# Design review: a minibinder against TsaE

The target is the tRNA threonylcarbamoyladenosine biosynthesis protein TsaE from Alphaproteobacteria.

Target sequence: MVFLPDDAATAQLGAALAALLRRGDLVVLEGDLGAGKTALARAIIRTLMGDPRMDVPSPSFALVQPYEGKGLSVIHADLYRLAAAGDVSELGLLDDPDAIVIVEWAERSPEIEAEASVRVELSVPHSGEGREASVTFGDERSLEKPNG

Starting binder sequence: PSKEEAKRAFREFARFLFRFVYKDLKKREPDADIDEKFAKVIEAMILWELAKGDLTKEEIKKILEEEYEELKRENQ

This is the structural model for those sequences.
Amino acid sequence: MVFLPDDAATAQLGAALAALLRRGDLVVLEGDLGAGKTALARAIIRTLMGDPRMDVPSPSFALVQPYEGKGLSVIHADLYRLAAAGDVSELGLLDDPDAIVIVEWAERSPEIEAEASVRVELSVPHSGEGREASVTFGDERSLEKPNG
Amino acid sequence: PSKEEAKRAFREFARFLFRFVYKDLKKREPDADIDEKFAKVIEAMILWELAKGDLTKEEIKKILEEEYEELKRENQ
Repeated sequence: MVFLPDDAATAQLGAALAALLRRGDLVVLEGDLGAGKTALARAIIRTLMGDPRMDVPSPSFALVQPYEGKGLSVIHADLYRLAAAGDVSELGLLDDPDAIVIVEWAERSPEIEAEASVRVELSVPHSGEGREASVTFGDERSLEKPNG
Repeated sequence: PSKEEAKRAFREFARFLFRFVYKDLKKREPDADIDEKFAKVIEAMILWELAKGDLTKEEIKKILEEEYEELKRENQ
């Protein structure tokens, strides 16, 4: 669990995650509305593309937005508006095995959650100030989890 | 925030983040060039912290270099 006192801390977490991501990684961002998922996704994408001012709109309306640059293919998806009967596989999120895929609201798709190589759970602490993030890689359950 | 508060907050966050990065790198890429990976992380952190406007580039670099040296000392 890491405390993020402001948006700059969220961007720093995004920068660190971007440096650790590899082609084919599936990043799932989970948490309530307003917990900072889009801000984190934006920081990751801007870092991967090498452009901290790049426009990264929320894909909640379009569902899926691709990015190309720096020899990387990145797919940003938001499953918030996914229809209950919809099959997430029709979005083609995993079709390119070399793409880095970042999915907001992934808890709406057990299939996507099962394939995640990086999980970030964001929440607003009870104080209402800042954010909290829990990061897990592969079968690891927590950033601060003891013992391998 | 005051300059000293900003330095302290950034150092504390960097300290945590570096240990997270190191632990992950050792698990996923045990043969990776740690200095090369951290150079990328540090470069990205400088860029983002400069945009916040609380600290100079020199102050940011000094903090990150000190925290990285401390990380390396702990893991020798």

Every structure and binding outcome described here is a computational prediction rather than a measurement.

## The binder's helices and connecting loop

The first mutant, M45L, puts a branched leucine in place of a methionine in binder helix 2. The starting design, our initial incumbent, has no reliable placement on the target, so its residues have no assignable contacts. The predicted interaction suffers. The mutant cannot be placed either, leaving the cause unknown.

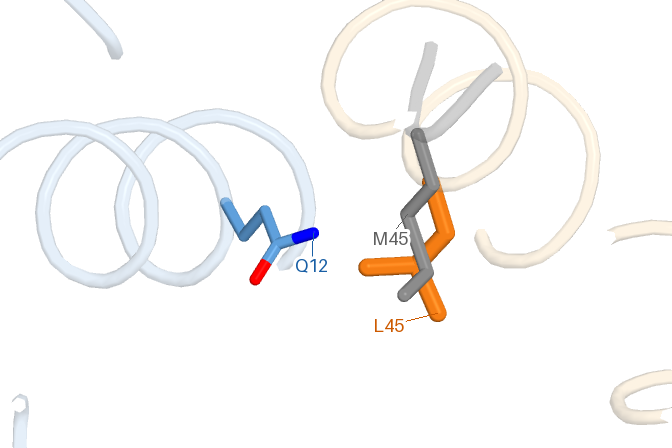
M45L near target Q12, with the old side chain in gray, the new one in orange and the target in blue. Only one of the repeated predictions is pictured each time, with dashes for its possible hydrogen bonds; the description keeps to bonds found in a majority of the models.

E29K/A44V reverses a charge in the binder's loop and enlarges an alanine in helix 2. For this binder, the pair is predicted to hinder binding. The docking remains uncertain, and neither mutation can be blamed individually.

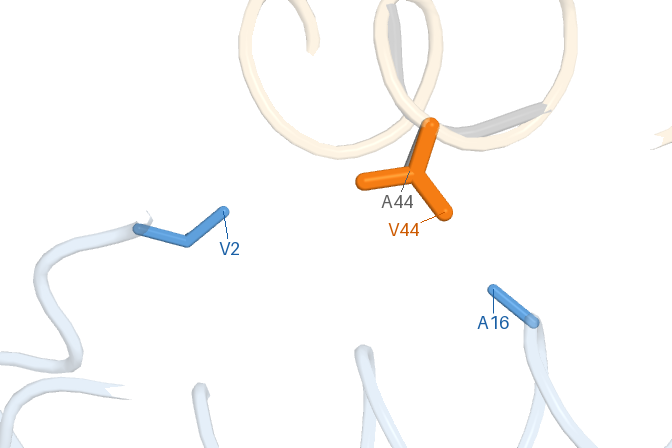
A44V with target V2 and A16, the old binder overlaid on the new pose.

L25M gives binder helix 1 a longer, more flexible hydrophobic side chain. Versus the incumbent, the mutant is expected to be the weaker binder. There are no trustworthy contacts to explain why.

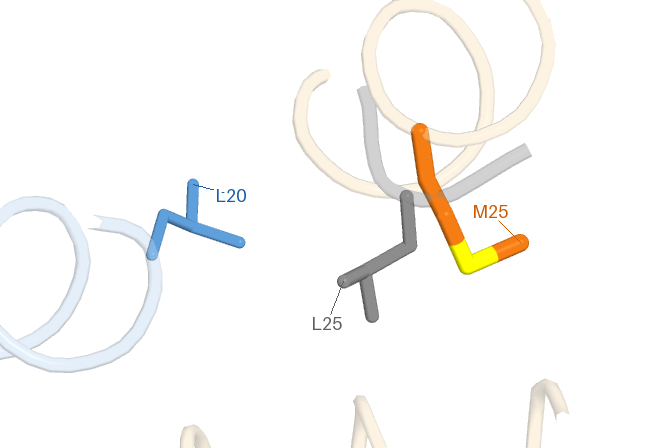
L25M beside target L20.

F13P replaces an aromatic residue in binder helix 1 with proline. This mutant is modelled to bind less tightly than the incumbent. Its position is unresolved, but proline lacks the backbone NH needed for helical hydrogen bonding and may disturb the fold.

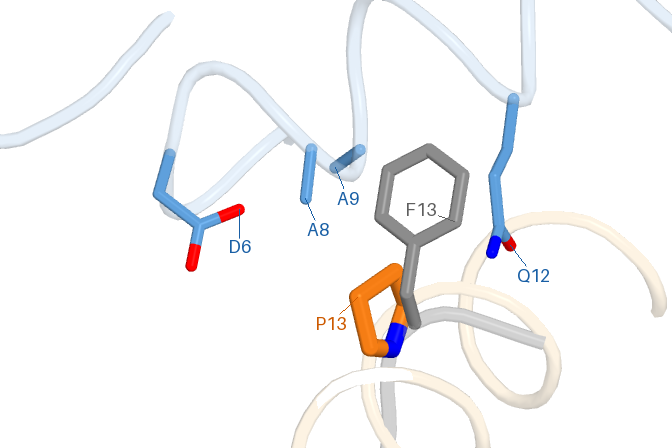
F13P with target D6, A8, A9 and Q12, the old binder overlaid on the new pose.

K37Y trades a positive charge in binder helix 2 for an aromatic ring. The computed interaction suffers, again without a dependable complex to interpret. The starting design remains the incumbent.

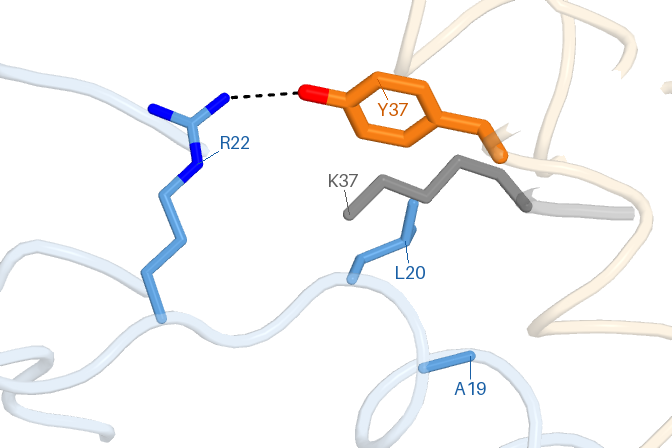
K37Y near target A19, L20 and R22.

L47E turns a hydrophobic residue in binder helix 2 into an acidic one. The mutation is predicted to help binding greatly and is carried forward. The binder now takes a defined position, although E47 itself makes no consistent contact with the target. The benefit may be indirect: glutamate tolerates water better than leucine and could help determine which face of the helix turns toward the target.

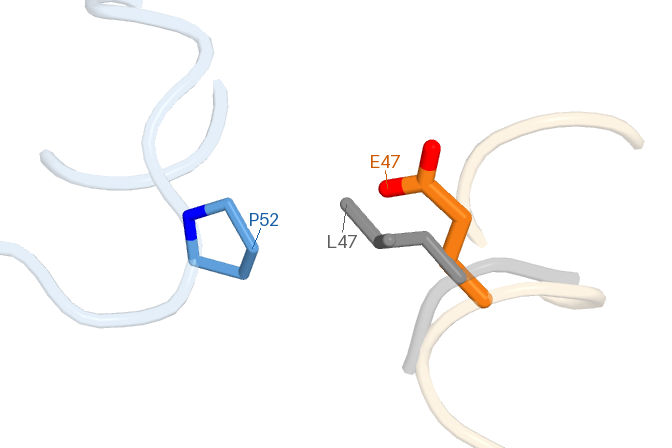
L47E near target P52.

## The hydrophobic face and its charged edges

R28L alters a binder helix 1 arginine that forms a salt bridge with target D25 and a hydrogen bond to the backbone of target L20. The arginine also rests against target F137 and the like-charged R22. The mutant is predicted to be about as good a binder as the incumbent, which stays in place. Leucine touches target F137 and R141, while binder V41 loses contact with target A16. Nonpolar contact and relief from charge repulsion may offset the lost polar bonds.

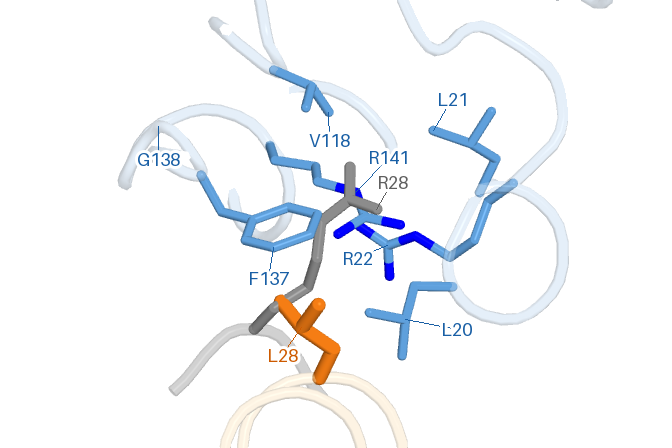
R28L among target L20, R22, F137 and R141.

F13Y adds a hydroxyl to a binder helix 1 ring nestled against target V2, L4, A9 and Q12. The mutant is computed to bind far less tightly than the incumbent and loses its defined placement. This largely nonpolar patch probably offers the hydroxyl too little room or no suitable hydrogen-bond partner.

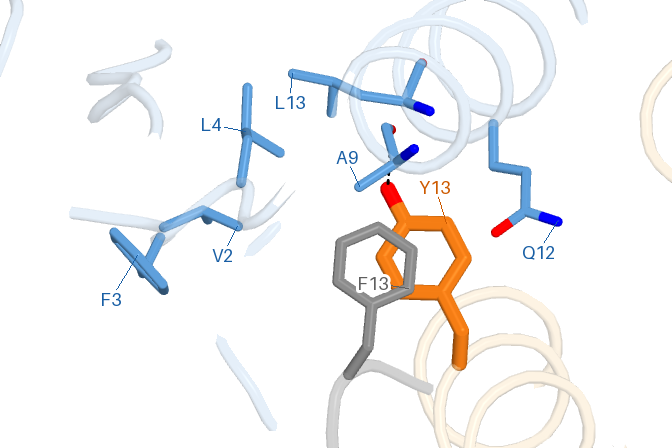
F13Y among target V2, L4, A9 and Q12.

K52R changes a binder helix 2 lysine that makes a salt bridge with target D6 and touches target A8. The predicted interaction suffers badly, and the binder no longer docks convincingly. Since the charge is preserved, the likely difficulty is fitting arginine's broader, flat end where lysine's compact amine sits.

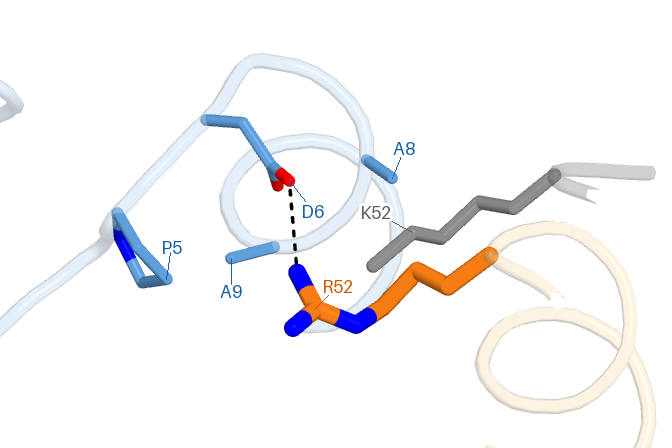
K52R near target D6 and A8.

F20M/M45T changes both binder helices: F20 in helix 1 touches target V135, and M45 in helix 2 lies against target Q12. Together the mutations are predicted to hinder binding severely, leaving no reliable complex. Losing the ring could loosen the packing, as could introducing a short threonine that is less suited to helices, but their effects cannot be separated.

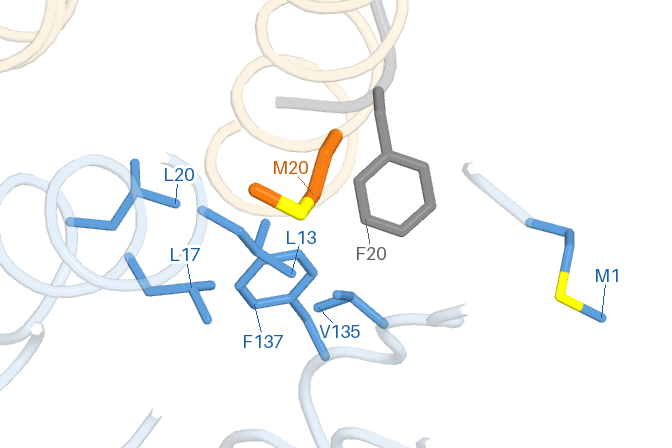
F20M among target L13, L17, L20, V135 and F137.

L17M replaces a binder helix 1 leucine seated against target Q12, L13 and A16. Versus the incumbent, this is expected to be a much weaker binder, and its contacts cannot be assigned. Leucine's branched shape may fit this helical surface more snugly than methionine, which also has more flexibility to give up on binding.

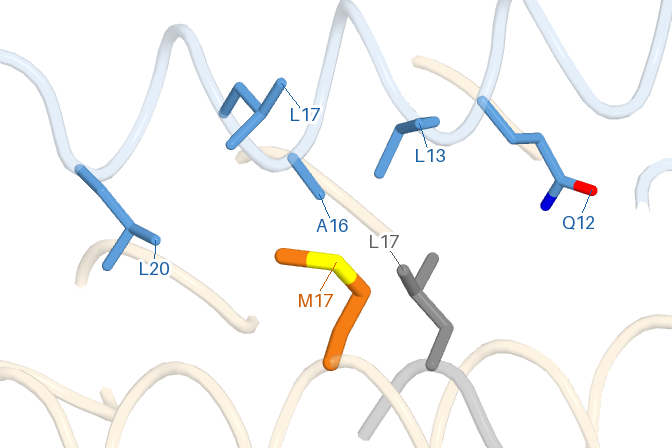
Binder L17M against target Q12, L13 and A16.

R28E reverses the charge of the binder arginine that pairs with target D25 and bonds to the backbone of target L20. The mutant is modelled to bind far less tightly than the incumbent, with no settled orientation. Because leucine is tolerated here, losing arginine is an insufficient explanation. More likely, a negative charge is unwelcome near target D25 and the backbone carbonyl.

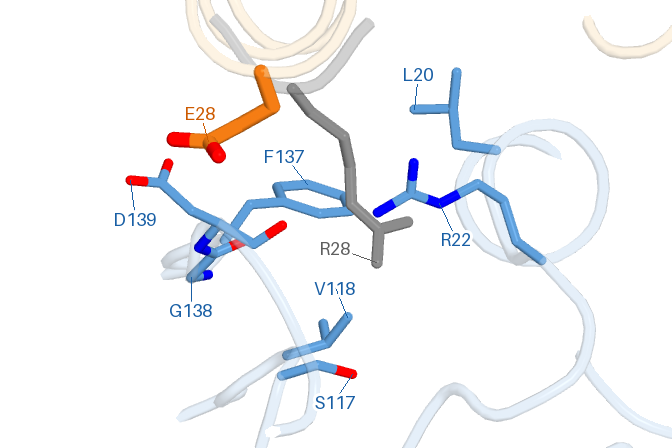
R28E with target L20, R22, F137 and D139, the mutant overlaid on the earlier design's pose.

## The rim around target A19 and L20

K40M removes a charge from binder helix 2, where the lysine has no persistent partner on the target. The predicted interaction benefits greatly, and K40M joins L47E in the incumbent. Methionine reaches target A19 and T47, and binder F20 gains contact with target A16. An uncharged side chain can probably settle against these small residues without the cost of stripping water from lysine, extending the hydrophobic interface.

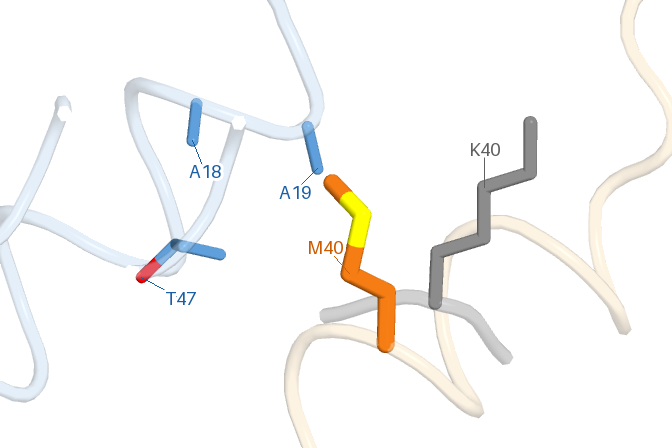
K40M with target A18, A19 and T47.

R28K keeps the positive charge on a shorter side chain. In this incumbent, the binder arginine hydrogen-bonds to target L20 and R22 through backbone atoms, pairs with target D25 and leans on target R22 and F137. The mutation is predicted to hinder binding. Lysine touches only target L143, suggesting that it reproduces neither arginine's spread of hydrogen bonds nor leucine's nonpolar fit, though leucine was assessed before K40M.

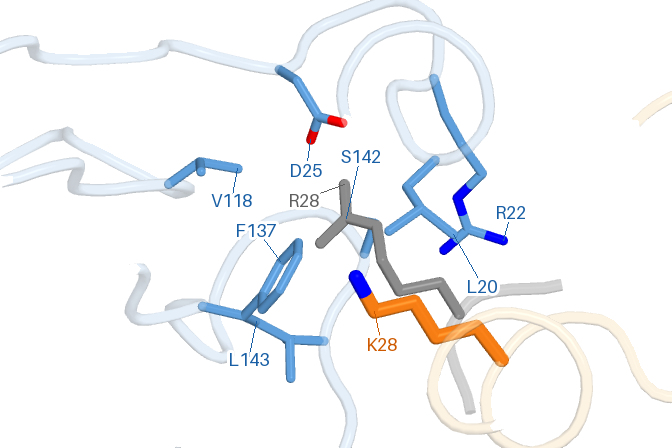
R28K among target L20, R22, D25, F137 and L143.

## The surface around target A11 and Q12

W48F/E49Q changes neighbours in binder helix 2, where W48 touches target A11 and E49 hydrogen-bonds to target Q12. Versus the incumbent, the mutant is predicted to be the stronger binder, and both mutations are kept. F48 meets target A11, A15, A43, R46 and P52, while Q49 preserves the bond to Q12.

Nearby, binder V41 shifts from target A16 to A15, binder A44 reaches target T47, and binder M45 gains a backbone hydrogen bond to target Q12. Binder K37 loses its bond to the backbone of target A19. The smaller ring may let the helix seat better, but removing the neighbouring charge could matter too, so the credit belongs to the pair.

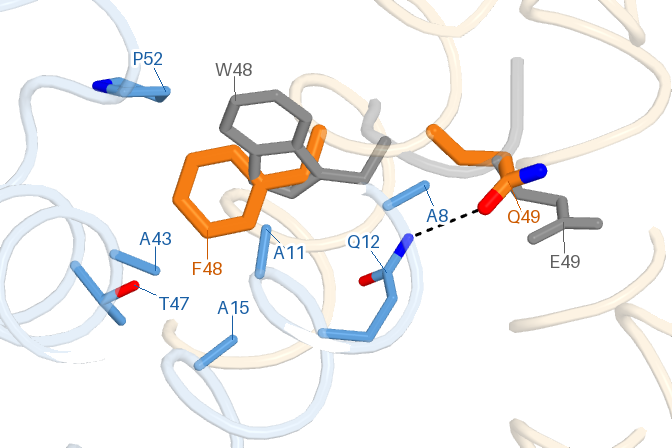
W48F/E49Q with target A11, Q12, A15, A43 and P52.

F48S replaces that binder phenylalanine, which spans target A11, A15, A43, R46 and P52, with a small polar residue. The mutant is computed to bind about as tightly as the incumbent, so F48 stays. Serine hydrogen-bonds to target Q12 and binder K52 adds close contact with target D6, while the contacts just gained by binder V41, A44 and M45 disappear. The new interactions may compensate, and the ring appears less essential than its broad footprint suggests.

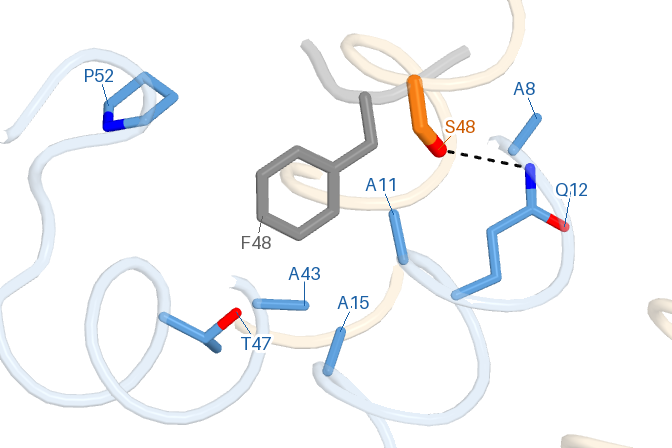
F48S with target A11, Q12, A15, A43 and P52.

## The interface as a whole

The best design overall is K40M/L47E/W48F/E49Q. It is predicted to bind far better than the start, with a confidently modelled interface.

Final binder sequence: PSKEEAKRAFREFARFLFRFVYKDLKKREPDADIDEKFAMVIEAMIEFQLAKGDLTKEEIKKILEEEYEELKRENQ

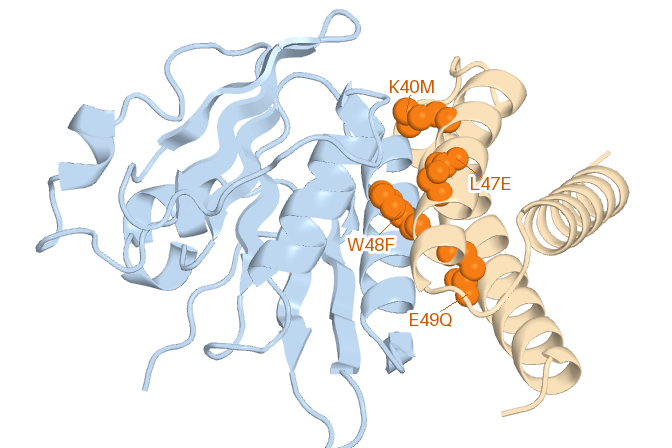
The final complex, with the target in pale blue, the binder in pale orange and the side chains that differ from the start as orange spheres.

The predictions favor a closely fitted hydrophobic face on binder helix 1. Binder F13 covers target L4, A9 and Q12; binder L17 meets target Q12, L13 and A16; and binder F20 lies against target A16, L17, L20 and F137. Even the conservative F13Y and L17M carry large predicted costs. Support for F20 is less direct, since it is only changed alongside M45.

On binder helix 2, the predictions favor methionine at 40 against target A19 and T47, methionine at 45 against target Q12, and glutamate over leucine at 47, which ends up touching target P52. Binder F48 and Q49 are preferred as a pair to the original residues, though serine does about as well at 48.

At the edges, the models prefer lysine at binder position 52, opposite target D6, and arginine at 28, opposite target D25, with leucine a possible alternative at 28. They argue against an acid at 28, a proline or added hydroxyl at 13, and treating lysine and arginine as interchangeable at either edge.